Side-chain swaps in a nanobody against a Tox-PL-2 domain-containing protein

The target was a Tox-PL-2 domain-containing protein from Cyanobacteriota, or possibly one domain of it: MGSLSREEIYQALGNISIQFGNLECDKCAIALKSWSDGNGIEAKILKLRTKKRNDFFIISDRYGDSESITDNGIHYGVEVLGLVFDNLSPQGLPRDEWINDFSCRSGEFYLEELDNF

The starting binder was this nanobody, numbered sequentially along its chain: EVQLVESGGGVVQPGGSLRLSCAASGFTVRFRNLYWYRQAAGIERELIASISGEDDTEYVDSVKGRFTISRDNSENTMYLQMNSLRAEDTGLYYCARKLYTYIGPERSYLYWGQGTLVTVSS

Modelled complex:
């Protein structure tokens, strides 16, 4: 039984992330969390939500501004070893870079940290 | 990399017009709260115009009716159209975007461009 290096962990999470398309952030986050738990790796779910309840669209700089990456104003990522992974790119981002990748019409988000779904 | 680059400043006579540009890179301007500030010599930077993610605009009284903030998503650029310029409009003009940090208490702060100089003189 060998332990995974930080780089091996990030590569595995990125390989999971690319399996999911737009509007599949919840499925992606479940897969990332499940893989991390199965390997004894601490993983924190980040739930990003628009502050206004009637603001259902989020734009991501990584994905481009031609369509929303959500249909309900919520986006999930999973933070492992200081980087946040989601369905939008295989590269993890530091938390503040991840949050600032997004915009919405109301201009503001709530961020919630979850241990579990 | 995130950058804001202001341009379009220059020397103009009172009553003249200038259009300032704020070219963004590393992020999209669409749906962002964006701002123009100015700083005259010896004075703190002052907010003069804002545009919300929903394209609502606000202006300080001293520029209302003379300045117009706008956004062009296809060029990823914000503009400030300045008409009927006055000597007191002289200063360094900055564009800014709001950023957030969630390391510690939730806070917001402004990320600034380098500024473009506007001089209104006869």
């Amino acid at each position: 039984m060998g332990s995974l290096s930080r780089e091996e962990i990030y590569q595995a999470l990125g390989n999971i992330s690319i399996q999911f398309g737009n509007l599949e952030c919840d499925k992606c986050a479940i897969a990332l969390k499940s893989w991390s738990d199965g390997n004894g790796i601490e993983a924190k779910i980040l739930k990003l939500r628009t502050k206004k309840r009637n603001d259902f669209f989020i734009i991501s700089d990584r994905y481009g501004d031609s369509e929303s990456i959500t249909d309900n104003g919520i986006h999930y990522g999973v933070e492992v070893l200081g980087l946040v992974f989601d369905n939008l790119s295989p590269q993890g981002l530091p938390r503040d870079e991840w949050i600032n990748d997004f915009s919405c019409r109301s201009g503001e988000f709530y961020l919630e940290e979850l241990d579990n779904f | 990399e995130v950058q804001l680059v202001e341009s379009g400043g220059g020397v103009v006579q009172p009553g003249g017009s200038l259009r300032l540009s704020c070219a963004a890179s590393g992020f999209t301007v669409r749906f962002r709260n964006l701002y123009w500030y100015r700083q005259a010599a010896g004075i703190e930077r002052e907010l003069i115009a804002s545009i919300s993610g929903e394209d609502d605009t606000e202006y300080v009284d001293s520029v209302k009716g003379r300045f117009t903030i706008s956004r062009d998503n296809s060029e990823n650029t914000m503009y400030l159209q300045m008409n009927s310029l006055r000597a007191e409009d002289t200063g360094l003009y900055y564009c800014a975007r709001k950023l957030y940090t969630y390391i510690g208490p939730e806070r917001s702060y402004l990320y600034w461009g380098q500024g473009t100089l506007v001089t209104v003189s006869s």

Every structure and binding outcome below was computed rather than measured.

1. The swap G53I, in CDR2, was predicted to make the nanobody bind worse than its parent, the starting design. Glycine had only grazed target R105, and the isoleucine mutant could not be placed on the target with confidence. A branched side chain may have been hard to accommodate where there had been none. G53 was retained.

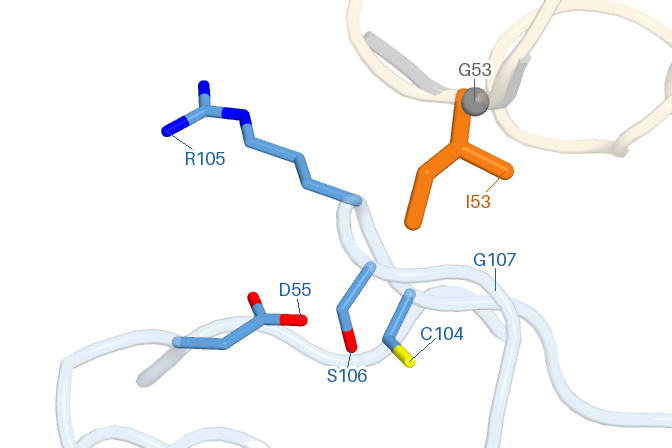
G53I laid onto the parent's pose near target R105, S106 and G107, with the old side chain gray, the new one orange and target residues blue. Dashes in these pictures mark polar contacts in a single prediction; only those that persist from model to model count as bonds in the text.

2. With T28S and V29I engineered into CDR1, the nanobody was predicted to be a tighter partner. Serine preserved threonine's hydroxyl and its contacts: a backbone hydrogen bond to target D61, and a hydrogen bond and packing with target D65. Neither residue at position 29 touched the target steadily. Elsewhere, binder R30 gained packing against target I59, while binder E54 lost a backbone hydrogen bond with target R105. Neither swap could be credited alone, and both passed into the new parent.

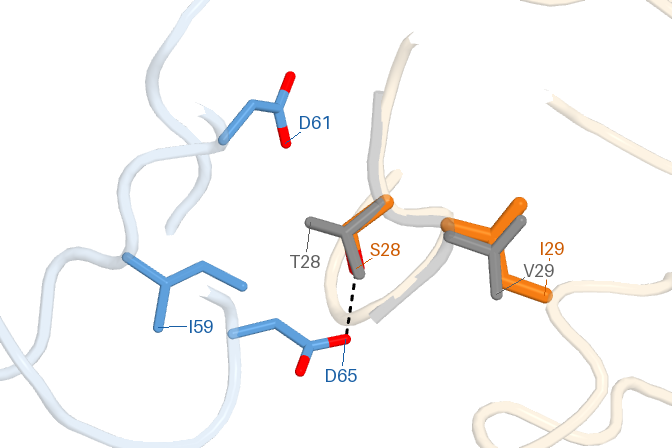
T28S and V29I beside target I59, D61 and D65.

3. The CDR1 mutant N33H looked, in the model, like a better binder than the parent. Neither asparagine nor histidine made a lasting contact with the target, so the contacts left the gain unexplained. H33 was carried forward with S28 and I29.

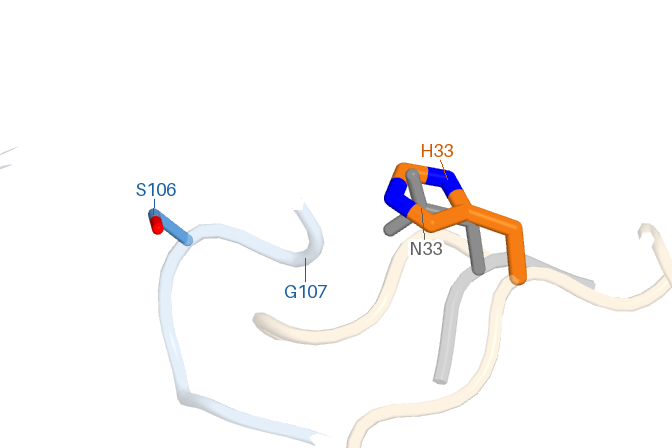
N33H with target S106 and G107.

4. For F31Y with R32Q, predicted binding was sharply down. In the parent's CDR1, F31 lay against target I59, C104 and R105. Binder R32 formed a salt bridge with target D61, hydrogen-bonded to the target backbone at N100 and F102, and rested on target S103. The mutant had no reliable pose. Removing the positive charge or adding a hydroxyl to a packed ring could each have contributed, and both swaps were dropped.

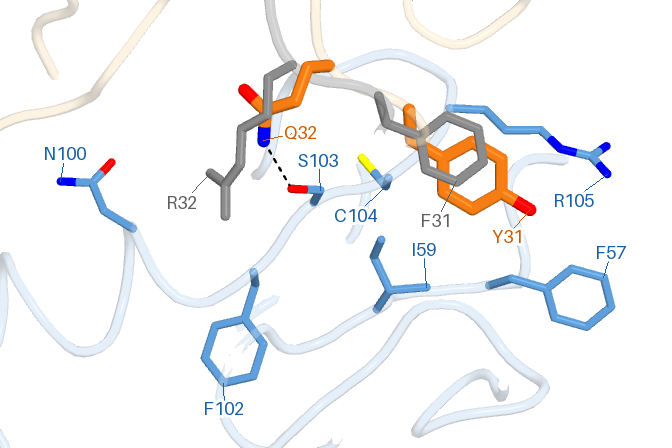
F31Y and R32Q among target I59, N100, F102, S103 and R105.

5. Bearing F27Y and Y102K, the nanobody was expected to bind far less strongly. F27, in CDR1, had only brushed target D61. Y102, in CDR3, had packed against target I99 and L111, with hydrogen bonds to the backbone of target F109 and, through its own backbone, to target D96. No dependable complex emerged. Putting a charge on that hydrophobic patch seemed the likelier cause, though the swaps were not separated. The parent stood.

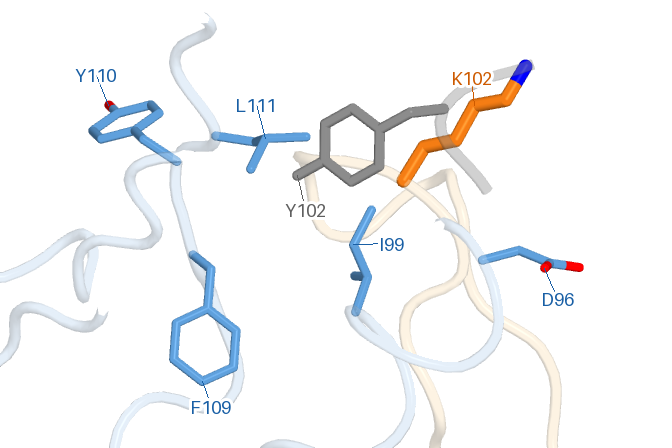
Y102K near target D96, I99, F109 and L111.

6. The CDR3 swap Y100W probably made no real difference to predicted affinity. Tryptophan kept the hydrogen bond from the binder's backbone to target N100, gave up tyrosine's bond to the backbone of target G107, and leaned on target E108 instead. One aromatic ring apparently served about as well as another, and Y100 stayed.

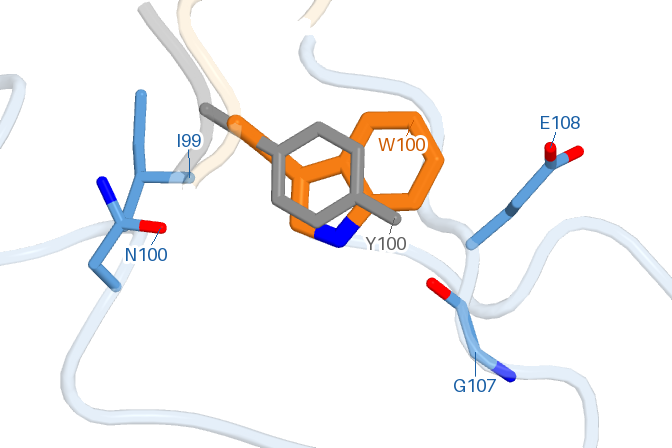
Y100W beside target N100, G107 and E108.

7. Together, I29V and Y100I made the modelled binding much worse, and neither was kept. Binder I29 had no steady target contact, whereas Y100 had bonded to target N100 and G107. The mutant's placement was uncertain. Because valine merely restored the starting residue at position 29, suspicion fell mainly on the exchange of a flat ring for a branched aliphatic chain, although the reversion could have contributed.

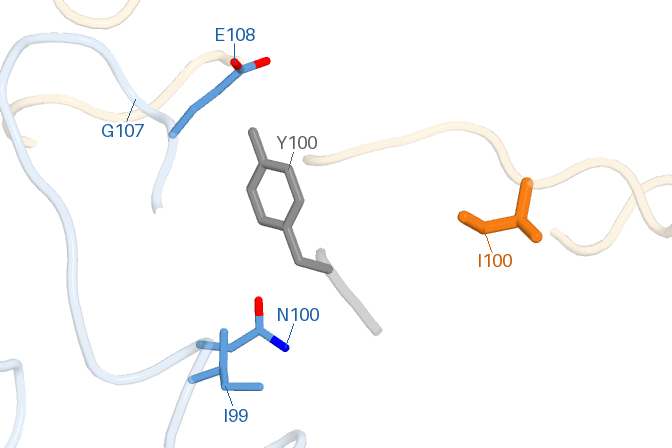
Y100I laid onto the parent's pose near target I99, N100 and G107.

8. With Y100F built in, the nanobody was predicted to be an essentially unchanged partner. Phenylalanine lost the bond to target G107 but kept the backbone bond to target N100 and packed against target I99, N100 and F109. Binder H33 gained contacts with target S106, and binder P105 with target I99. Meanwhile, binder T101 and Y102 lost their bonds to target D96, and Y102 left target I99. The hydroxyl thus seemed dispensable, perhaps because gains offset losses. The parent was retained.

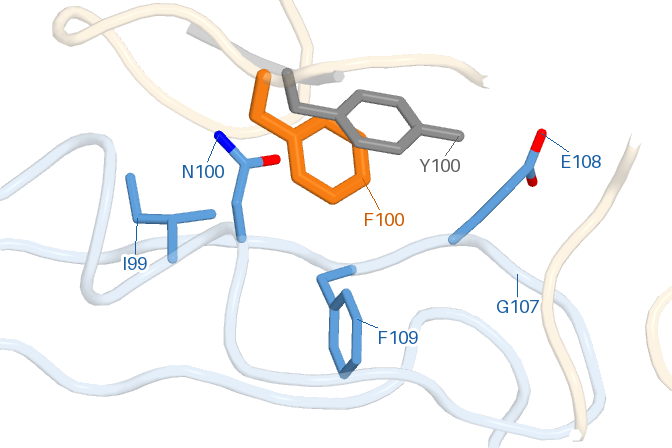
Y100F among target I99, N100, G107 and F109.

9. The mutant carrying F31I and R32L looked computationally like a far worse binder than the parent. It yielded no trustworthy pose and was set aside. Leucine could not reproduce arginine's salt bridge to target D61 or its side-chain hydrogen bonds, and isoleucine lacked the broad ring that had covered target I59, C104 and R105. Hydrophobicity alone appeared insufficient for this pair of positions.

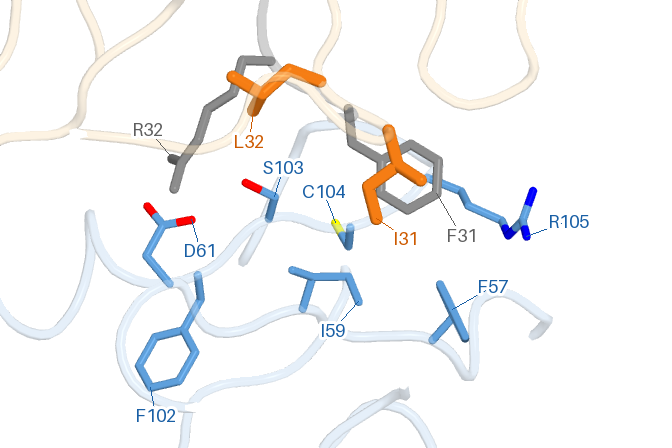
F31I and R32L near target I59, D61, C104 and R105.

10. For Y100K, computed binding fell steeply, and the parent stood. Tyrosine's bonds to target N100 and G107 gave way to a complex too uncertain to interpret. Since tryptophan and phenylalanine had both been tolerated, this single swap suggested that the site suited an aromatic ring much better than a flexible, charged chain.

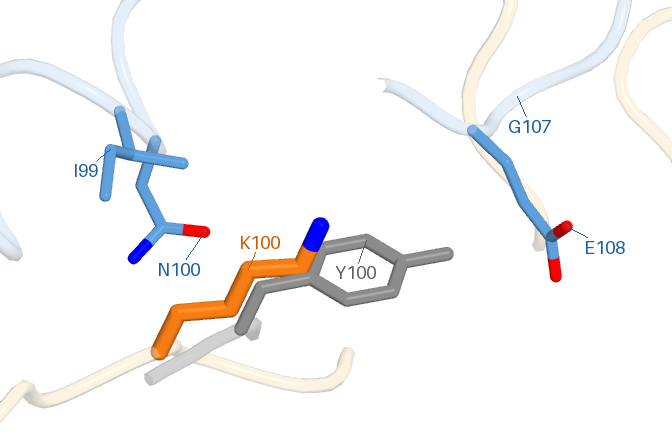
Y100K laid onto the parent's pose beside target N100, G107 and E108.

11. Bearing Y102L, the nanobody was predicted to bind less strongly. Leucine kept the backbone bond to target D96 and packed against target R95 and I99, but lost tyrosine's contacts with target L111 and F109. Binder R30 also left target I59 and came near the like charge of target R105. Leucine was plausibly too short to span the patch, and it had no hydroxyl to offer. Y102 was kept.

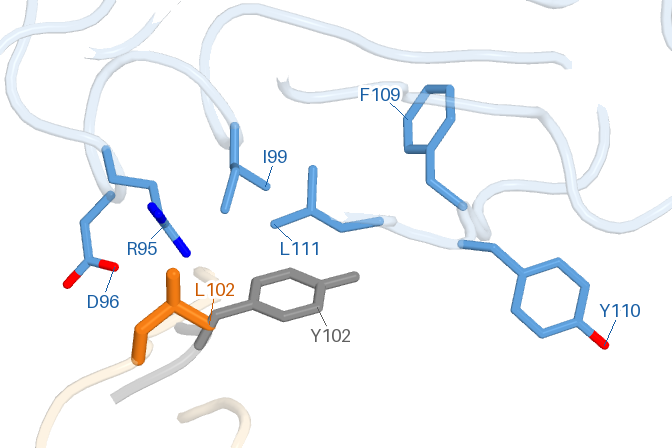
Y102L among target R95, D96, I99, F109 and L111.

12. The prediction for G53Q was a loss in affinity. Where glycine had scarcely met target R105, glutamine hydrogen-bonded to the backbone of target S106 and lay against target S106 and G107. These added contacts did not explain the decline. The loop may have depended on glycine's small size or backbone freedom, and the swap was discarded.

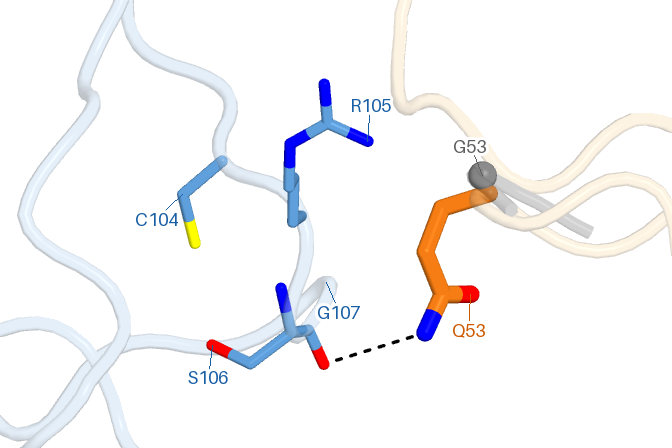
G53Q beside target R105, S106 and G107.

13. G53D made the nanobody bind much worse in the model. Although aspartate might have paired with target R105, which glycine had lightly touched, no convincing pose was found. Hydrophobic, neutral polar and acidic replacements had now all fared poorly, which pointed to a preference for glycine itself. The parent was unchanged.

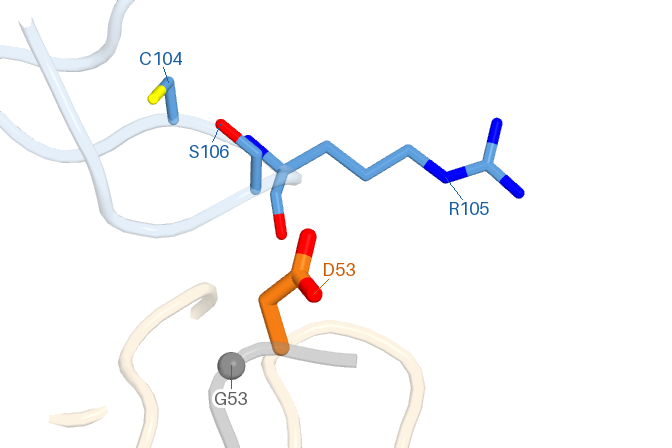
G53D near target C104, R105 and S106.

14. With R32G introduced, the nanobody was expected to be a looser partner. Glycine held no steady contact, so the salt bridge to target D61, the bonds to target N100 and F102, and the packing on target S103 all disappeared. Binder R30 also lost its backbone bond to target S103, suggesting that R32 helped to seat the surrounding loop. Arginine stayed.

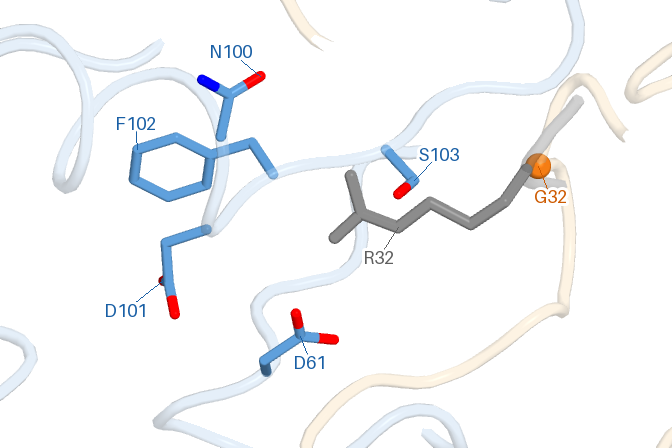
R32G with target D61, N100, F102 and S103.

15. The mutant combining G53Q and T101R looked, by prediction, like a far worse binder than the parent. Binder G53 had sat at the edge of target R105, and T101, in CDR3, had hydrogen-bonded to target D96. The mutant could not be positioned reliably. G53Q alone had cost less, so arginine probably added to the damage, perhaps through its bulk despite a charge complementary to that aspartate. Neither swap was adopted.

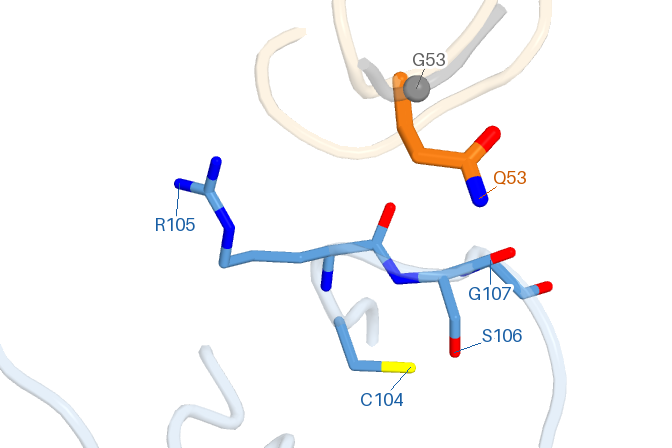
G53Q laid onto the parent's pose near target R105, S106 and G107.

16. For the CDR2 swap S52I, predicted binding was up by a large margin. Serine had made no steady contact, whereas isoleucine packed against target G107, and binder R32 gained a hydrogen bond to the backbone of target D101. Glycine leaves its backbone exposed, and a larger nonpolar side chain may have filled the space over it. This mutant became the parent.

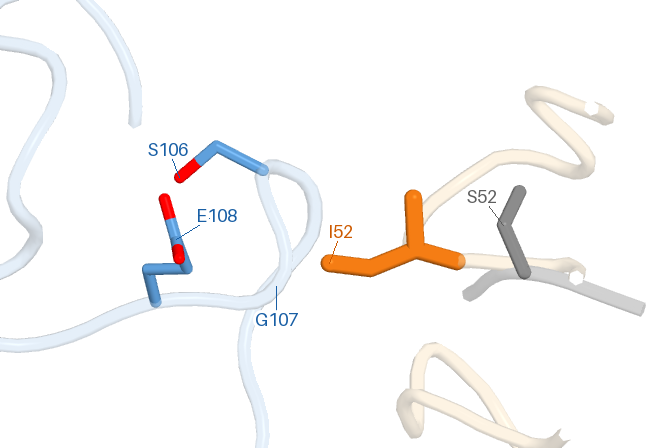
S52I beside target S106, G107 and E108.

17. Bearing R32K, the nanobody bound with about the same predicted strength. Lysine kept the salt bridge to target D61 and the packing on target S103, but lost the bonds to the target backbone at N100, D101 and F102. A long, positive side chain therefore seemed to matter more than those bonds. Binder R30 approached the like charge of target R105, and binder I52 lost its packing on target G107, so that contact may not fully explain the benefit of S52I. R32 was retained.

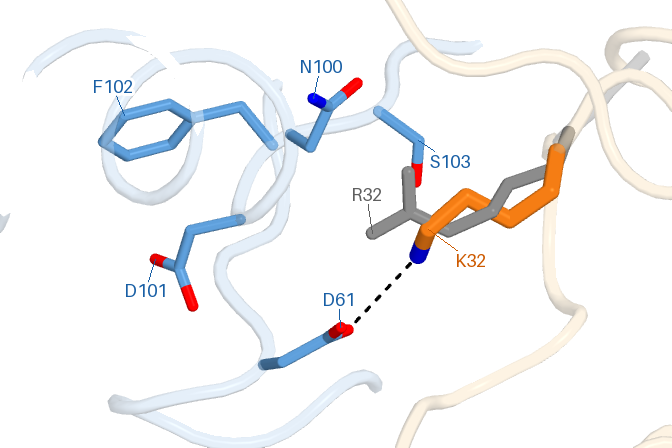
R32K among target D61, N100, D101, F102 and S103.

The best design overall carried T28S, V29I, N33H and S52I, had a confidently modelled interface, and was predicted to bind far better than the start: EVQLVESGGGVVQPGGSLRLSCAASGFSIRFRHLYWYRQAAGIERELIASIIGEDDTEYVDSVKGRFTISRDNSENTMYLQMNSLRAEDTGLYYCARKLYTYIGPERSYLYWGQGTLVTVSS

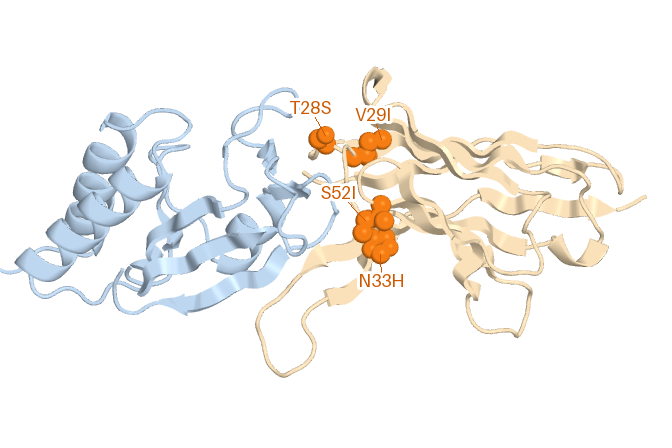
The final complex, with the target pale blue, the binder pale orange and the side chains changed by T28S, V29I, N33H and S52I as orange spheres.

The predictions favored a binder that gripped this target mainly through CDR1 and CDR3. In CDR1, that meant a small hydroxyl residue at position 28 beside target D65, R30 bonded to target D65 and S103, and F31 against target F57, I59 and S103 to R105, although none of these was varied alone. Position 32 called for arginine or lysine to pair with target D61. I29 and H33 accompanied gains without steady contacts of their own.

In CDR3, the models favored an aromatic ring at position 100, whose backbone joined binder R97 and L99 in engaging target N100. They also preferred threonine to arginine at 101, beside target D96, and favored tyrosine at 102, across target I99 and L111. In CDR2, they favored isoleucine at 52 near target G107 and glycine at 53, with binder E54 forming a salt bridge to target R105.

The swaps to avoid, on these predictions, were those that added a side chain at binder position 53, removed the positive charge at 32, or replaced the ring at 100 or 102 with an aliphatic or charged chain.